Engineer: One lysine on a strand of the target has four binder side chains gathered around it. The target is a LURP-one-related/scramblase family protein from Actinocorallia, and the binder is a 70-residue minibinder.

Target sequence: MRYRVQDKAFSMGDDSWIEDEQGRKAFLLDGKLLRVSQTYELKDGTGEVLLVIRKKVVALRETMVVERDGGAVAKVHEKVKIVRERFCVDLKGGEEWTATGDFLGKEYEVDRDSDGVRVALVSRKWLRLRDVYTVNVSEGFDVPLVLAVAVAVDALARAGRDR

Starting binder: DEEDEELRREADRLFRRVNRRLDALAGNLSDDAEELLDEYLNFEYFDVDEVSNAETIAAFRRFLRRLERQ

The predicted pose of the binder on its target:
């Protein structure tokens, strides 16, 4: 399932719609809390909060925590090896995913560590637009969670650029 | 009750100590310290609300001992 996500960094906490392949507004990424509490809210089409994506800093390491119903369900953090960075996703229950590729270029993949199954493919090439990218979520994965992970990776990659 | 509330206050004190030790290591994390940070954050985010206050205290004391060797 392909979702169109806007690549605009909002300095004022603006909202952005995530569209499905038919151009329908499937989710709302609400950044209104970003400057106050470093938090995004991922909402459905009716405005109900599905997930909360929150930045935490411990020992100068940035971690994005994804919460559902007030409980953490995933944590995303950077691991830099040699000259190539990647992001590790730790799920509640012990499953792990790894994001690898060109994060600033919006050309990367998310794969499950245990068996290498593709969780998502993030690409700008399909749309040829600088301010939009596509998240292609593989069949059988939790779409809101995968989109929240993509938002978290993007936020961490942008924060690393500004350092 | 009163005993559990005392355990909760002790857990809060240990939580603050763990975070101070982690902050003191900021920018100087060895590979072992990075693994320890990841283990600690997994406990804090995924487990702490699902275990007793006594279990939380035991876990935080173990994290502090391991952090002191860093």
């Amino acid at each position: 399932m392909r979702y169109r996500v806007q690549d605009k960094a909002f300095s004022m906490g603006d909202d952005s719609w995530i569209e499905d392949e038919q151009g329908r507004k499937a989710f709302l990424l609400d950044g209104k809390l970003l400057r106050v509490s470093q938090t995004y809210e991922l909402k459905d089409g009716t405005g109900e909060v599905l997930l909360v994506i929150r930045k935490k800093v411990v020992a100068l390491r940035e971690t994005m925590v994804v919460e559902r119903d007030g409980g953490a369900v995933a944590k995303v953090h950077e691991k830099v090896k040699i000259v190539r960075e990647r992001f590790c996703v730790d799920l509640k229950g012990g499953e792990e995913w790894t994001a690898t590729g060109d994060f600033l270029g919006k050309e990367y993949e998310v794969d499950r560590d245990s068996d290498g199954v593709r969780v998502a493919l993030v690409s700008r090439k399909w749309l040829r637009l600088r301010d939009v990218y596509t998240v292609n979520v593989s069949e059988g994965f939790d779409v809101p969670l995968v989109l929240a992970v993509a938002v978290a990776v993007d936020a961490l990659a942008r924060a690393g650029r500004d350092r | 009750d009163e005993e559990d509330e005392e355990l909760r206050r002790e857990a809060d004190r240990l939580f603050r100590r763990v975070n101070r030790r982690l902050d003191a290591l900021a920018g100087n994390l060895s590979d072992d310290a990075e693994e320890l940070l990841d283990e600690y954050l997994n406990f804090e985010y995924f487990d702490v609300d699902e275990v007793s206050n006594a279990e939380t205290i035991a876990a935080f004391r173990r994290f502090l001992r391991r952090l002191e060797r860093q």

Analyst: That lysine is K75, met by D38, L41, N42 and Y45 on the binder's second helix. The structures and the effects on binding are all computed, not measured, and may be mistaken. Each mutant is built on and compared with the reference, the best design so far.

Engineer: What about Y45F/E50H in the binder? On helix 2, Y45 rests against target V65 and K75, and E50 forms a salt bridge with target K92.

Analyst: Predicted binding is weaker, and the binder has no reliable placement. Losing the charge pair could matter, but its effect can't be separated from that of removing the tyrosine hydroxyl.

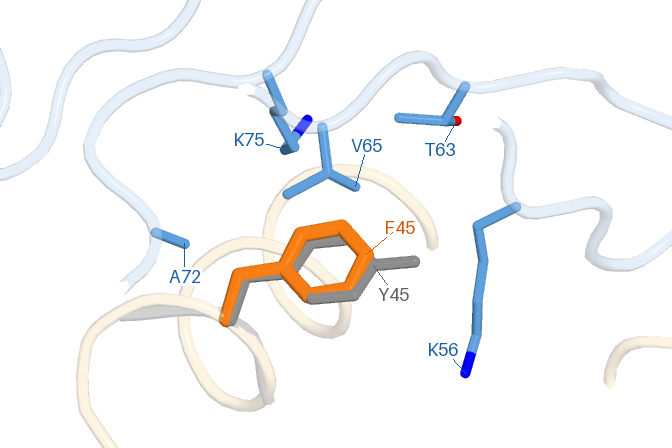
Y45F, with the old side chain gray, the new one orange, and target residues including V65 and K75 blue. Only one of the repeated predictions is pictured each time, with dashes for its possible hydrogen bonds; the text counts only contacts that most of the models share.

Engineer: And L29I/L41F/Y45F? Loop residue L29 grazes target A59, while L41 and Y45 both lie against target K75.

Analyst: It is computed to be strongly unfavorable. The new contacts are uncertain. A ring at 41 may crowd the lysine, though none of these mutations is isolated.

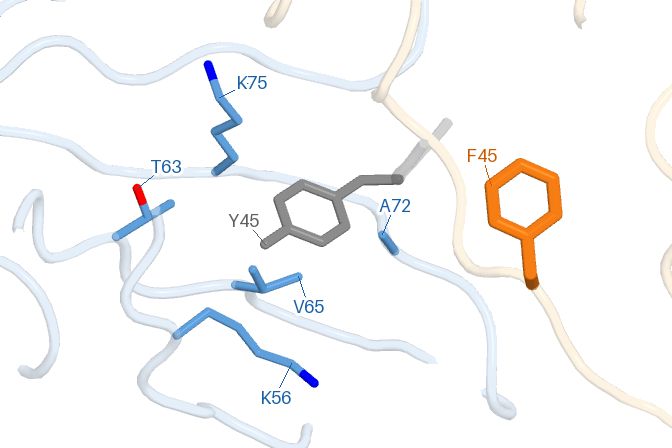
Y45F laid onto the earlier design's pose, near target K56, V65 and K75.

Engineer: In A26W/D38S, the loop alanine touches target A59 and L60. D38 pairs with target K75, hydrogen-bonds to H77 and sits near the like-charged D90.

Analyst: Predicted binding is much weaker, with no dependable arrangement of the complex. Tryptophan may be too large against the target loop, or serine too short to reach the aspartate's partners.

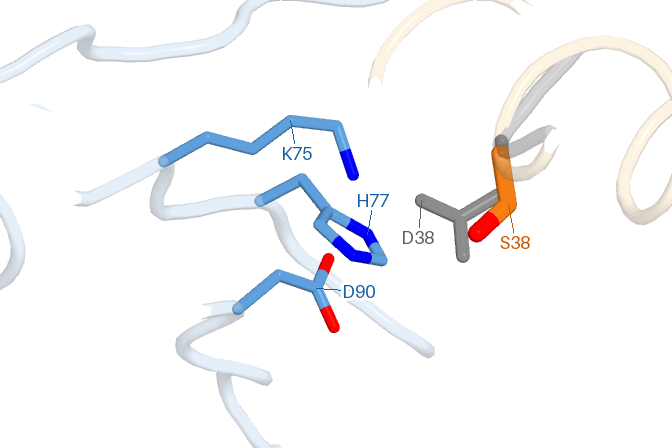
D38S overlaid on the earlier pose, with target K75, H77 and D90.

Engineer: How does G27P/N42L/V48A fare? G27 brushes target A59 and L60, N42 hydrogen-bonds to target K75, and V48 has no steady partner.

Analyst: The combination is computed to be very unfavorable, and its docking is unresolved. Leucine's side chain cannot make that hydrogen bond, and proline restricts the binder's loop, so either could contribute.

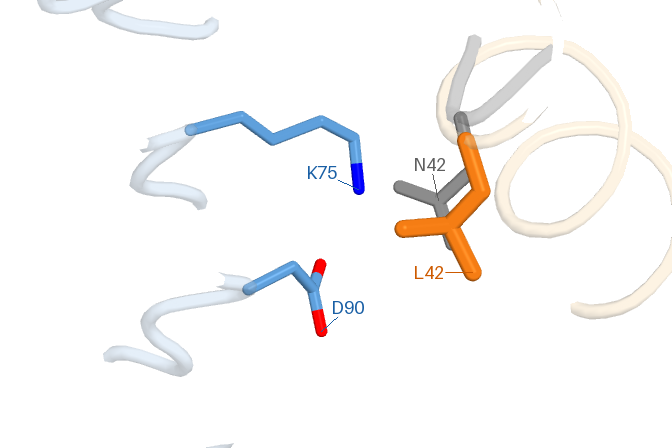
N42L superimposed on the earlier pose, beside target K75 and D90.

Engineer: L41Y/E50S changes the leucine against target K75 and the glutamate paired with target K92.

Analyst: Predicted binding is far weaker. There is no trustworthy interface to inspect, but serine gives up the charge, and tyrosine may not fit where leucine does.

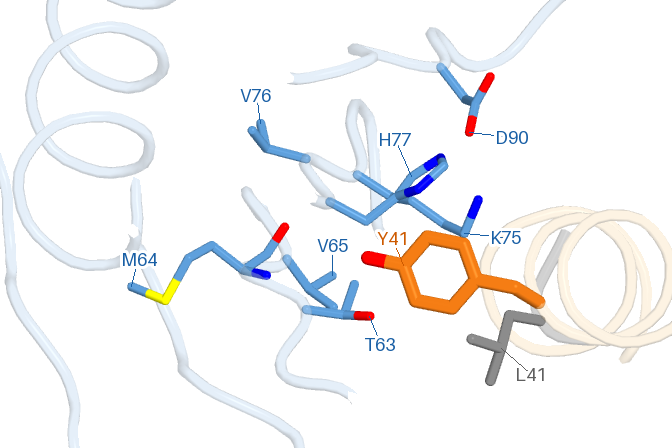
L41Y placed on the earlier pose, near target T63, V65, K75 and H77.

Engineer: What about L37Y alone? This helix 2 leucine sits against target V58 and R61.

Analyst: That single mutation is computed to be strongly unfavorable, leaving the binder's position in doubt. The space beside the valine and the arginine's hydrocarbon stem probably suits leucine better than a long aromatic group.

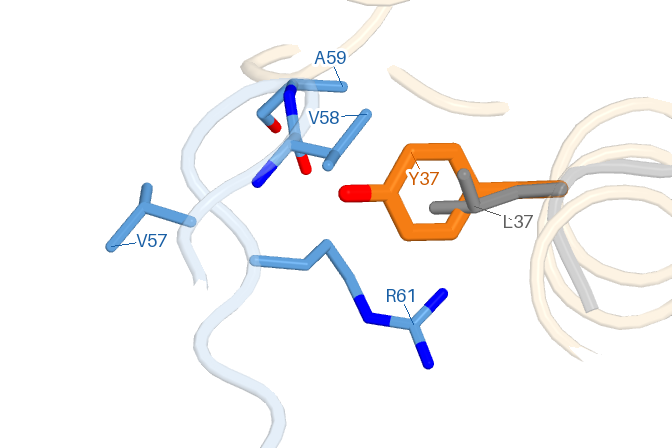
L37Y laid onto the earlier pose, with target V58, A59 and R61.

Engineer: And N19W? N19 is on helix 1 and makes no consistent contact with the target.

Analyst: Predicted binding is weaker, and no clear binding mode emerges. The contacts don't explain this result.

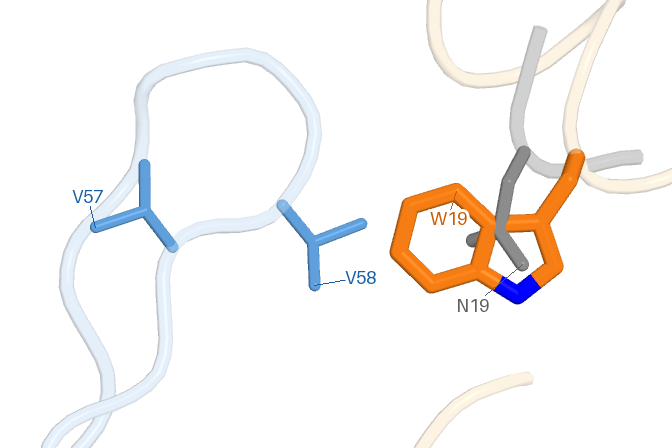
N19W with target V57 and V58.

Engineer: In N42T/F46L, N42 hydrogen-bonds to target K75, while F46 nestles among target A72, V73, A74, D90, L91 and K92.

Analyst: The pair is computed to be highly unfavorable. With the complex unresolved, I can only infer that leucine covers that broad patch less well, or that threonine falls short of the lysine.

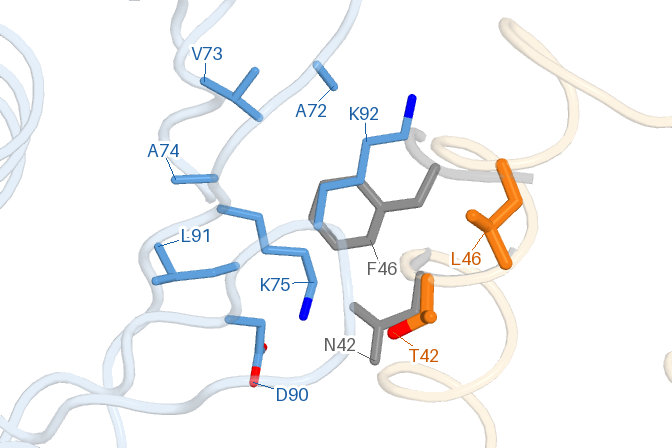
N42T/F46L overlaid on the earlier pose, with target A72 through K75 and D90 through K92.

Engineer: What happens with E34R/L41Y/E50D? E34, on helix 2, lightly touches target R61, L41 meets target K75, and E50 pairs with target K92.

Analyst: Much weaker binding is predicted, without a settled geometry. Arginine might repel R61, tyrosine adds bulk, and aspartate keeps the charge but shortens the reach. Their shares are unknown.

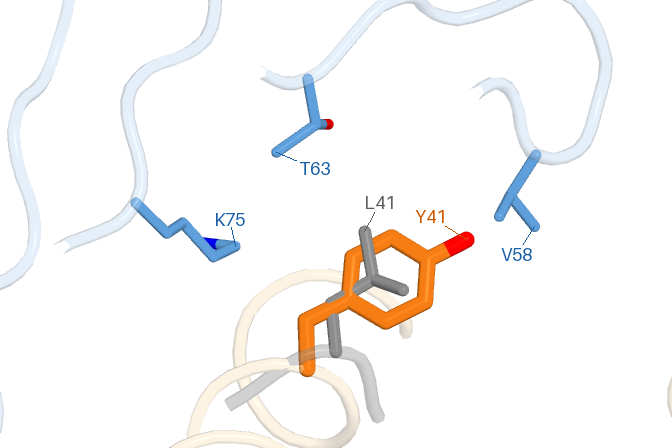
L41Y superimposed on the earlier pose, near target V58, T63 and K75.

Engineer: E34L/L41I/Y45R replaces the glutamate near target R61 and both hydrophobic side chains lying against target K75.

Analyst: It is computed to be very unfavorable, and the new contacts can't be assigned. Arginine at 45 would bring positive charge toward target lysines, which is one plausible cost.

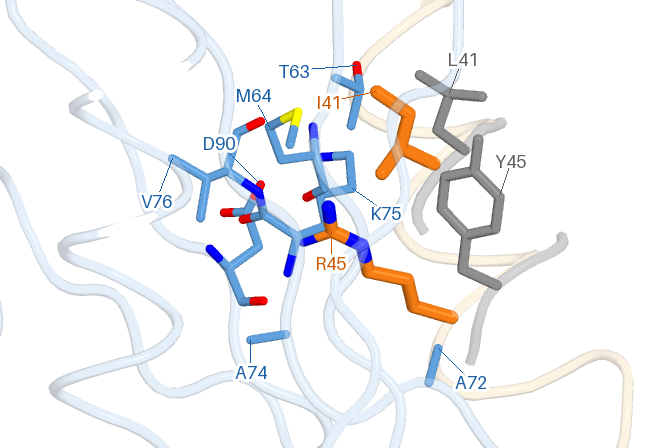
L41I/Y45R placed on the earlier pose, with target T63, A72, K75 and D90.

Engineer: And L29R/E34D/L41E? L29 and E34 only skim target A59 and R61, respectively, while L41 leans on target K75.

Analyst: Predicted binding is far weaker, with no reliable placement. Glutamate beside lysine sounds attractive, but position 41 may need to cover the lysine's nonpolar stem. The accompanying mutations keep that tentative.

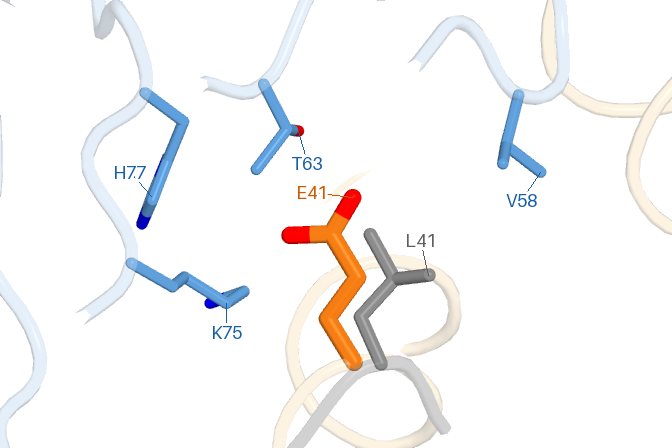
L41E laid onto the earlier pose, near target V58, T63, K75 and H77.

Engineer: L37F/Y45Q alters the leucine against target V58 and R61, and the tyrosine against target V65 and K75.

Analyst: This mutant is computed to be strongly unfavorable, and its interface is uncertain. A ring may fit poorly at 37, and glutamine may be too polar beside V65.

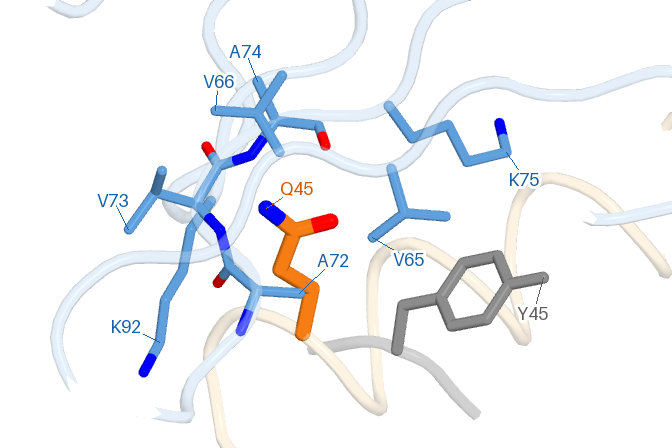
Y45Q overlaid on the earlier pose, with target V65, A72 and K75.

Engineer: What does L37Q do at that same contact with target V58 and R61?

Analyst: Predicted binding is much weaker, and the docking stays unresolved. Glutamine is close to leucine in size, which suggests that nonpolar character matters here as well as shape.

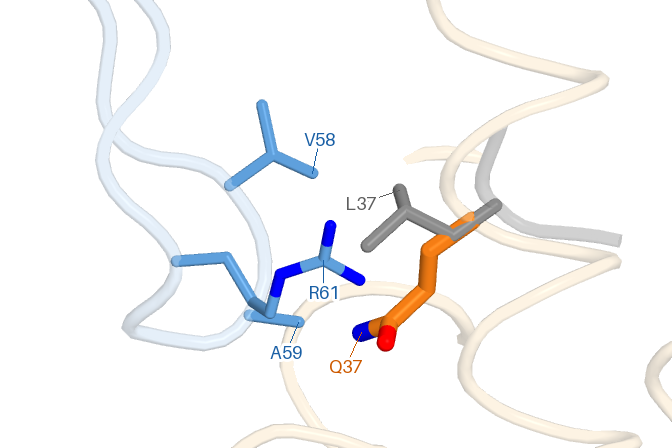
L37Q superimposed on the earlier pose, beside target V58, A59 and R61.

Engineer: And D47Y? D47 is on helix 2 and has no steady partner on the target.

Analyst: It is computed to be favorable, so this mutant replaces the starting design as the reference. Y47 lies against target K92 and hydrogen-bonds to the backbone of G93. Binder F46 also gains contact with target K75, and binder E34 gains a backbone hydrogen bond with target R61. The longer side chain probably helps by reaching a target loop that aspartate leaves unused.

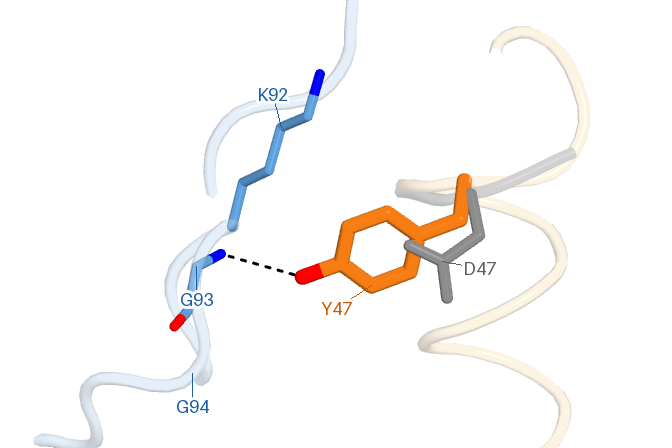
D47Y with target K92, G93 and G94.

Engineer: How about E5P/Y45L? E5, on helix 1, makes no lasting target contact. In this reference, Y45 touches target K56, V65 and K75.

Analyst: Predicted binding is stronger, and both mutations join D47Y in the reference. L45 keeps the same partners. Binder E44 gains a salt bridge with target K56, L41 also meets K56, and L29 settles against target A59. The E34 backbone hydrogen bond goes, as does the packing of L41 against target V58 and of Y47 against target K92. So 45 need not be aromatic. A smaller hydrophobic residue may let its neighbors approach K56, though E5P could also contribute.

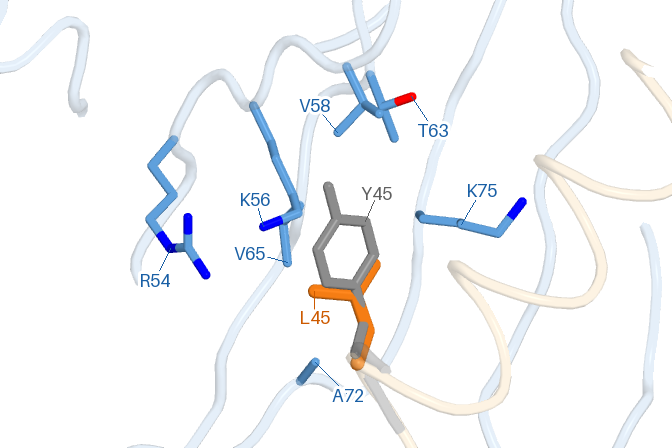
Y45L among target residues including K56, V65 and K75.

Engineer: What does L37Y do on this background? L37 still rests against target V58 and R61.

Analyst: It is computed to be unfavorable, so leucine stays. Y37 keeps both partners and adds a hydrogen bond to the V58 backbone. Target R61 gains a salt bridge with binder E34 but loses one with binder D38, and binder L29 loses its packing against target A59. Accommodating the ring seems to cost more than the new bonds return.

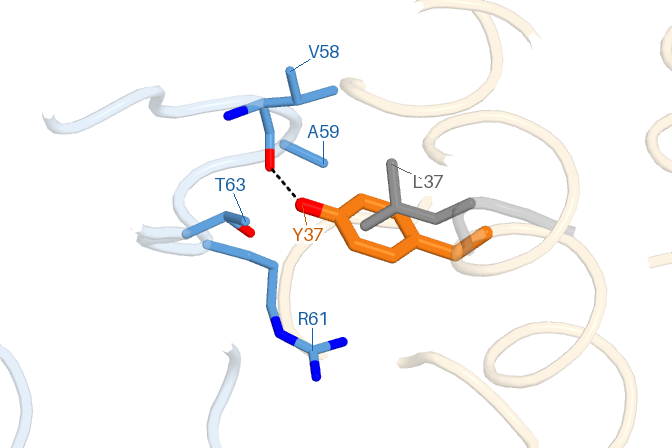
L37Y with target V58, A59, R61 and T63.

Engineer: And F15Q/N19I/D38Q? On helix 1, F15 has no steady target contact and N19 just grazes target V58. D38 forms salt bridges with target R61 and K75.

Analyst: Stronger binding is predicted, and all three are carried into the reference. Q38 hydrogen-bonds to target K75 and H77 and rests against the histidine, while Q15 and I19 have no consistent target partners. Binder D31 and E34 gain salt bridges with target K81 and R61, respectively, and binder L29 now touches R61. A neutral amide may keep polar contacts while avoiding repulsion from target D90, but no mutant isolates D38Q.

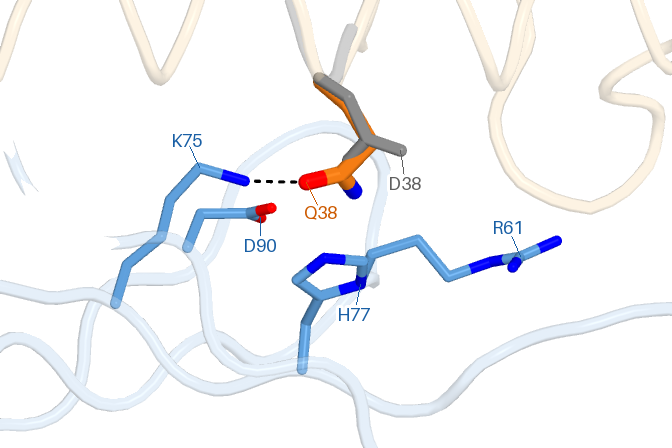
D38Q with target R61, K75, H77 and D90.

Engineer: Which design comes out best overall?

Analyst: The one carrying E5P/F15Q/N19I/D38Q/Y45L/D47Y. Its predicted binding is much stronger than the starting design's, and its interface is modelled with confidence.

Final binder: DEEDPELRREADRLQRRVIRRLDALAGNLSDDAEELLQEYLNFELFYVDEVSNAETIAAFRRFLRRLERQ

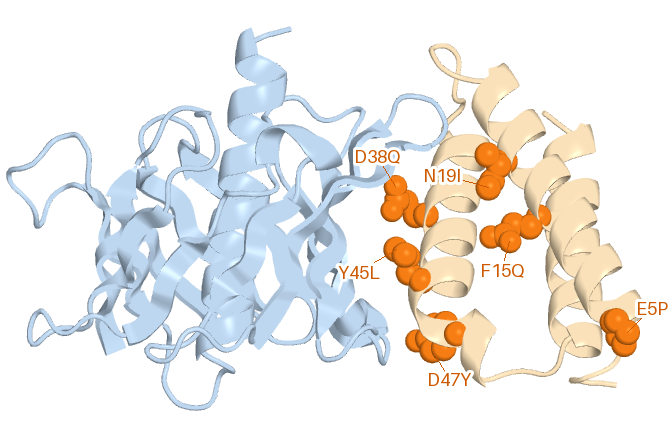
The whole final complex, with the target pale blue, the binder pale orange, and side chains that differ from the start as orange spheres.

Engineer: So what does this target want from a binder?

Analyst: The predictions favor a helix that lays nonpolar side chains against the target's valines and the stems of its basic residues. That means leucine at 37 for target V58 and R61, at 41 for K56 and K75, and at 45 for those lysines and V65. Phenylalanine at 46 covers target A72 through K75 and D90 through K92. Outside that helix, binder L22 and the small A26 cover target V58 through L60.

They also favor polar partners around this core. Amides at 38 and 42 hydrogen-bond to target K75, with Q38 also reaching H77, and tyrosine at 47 reaches the backbone of target G93. Binder D31, E34, E44 and E50 pair with target K81, R61, K56 and K92, respectively.

The clearest things to avoid, on these predictions, are tyrosine or glutamine at 37 and tryptophan at 19. Replacing L41, N42, F46 or E50, enlarging A26, or putting arginine or glutamine at 45 also looks risky, though that evidence comes only from combined mutations.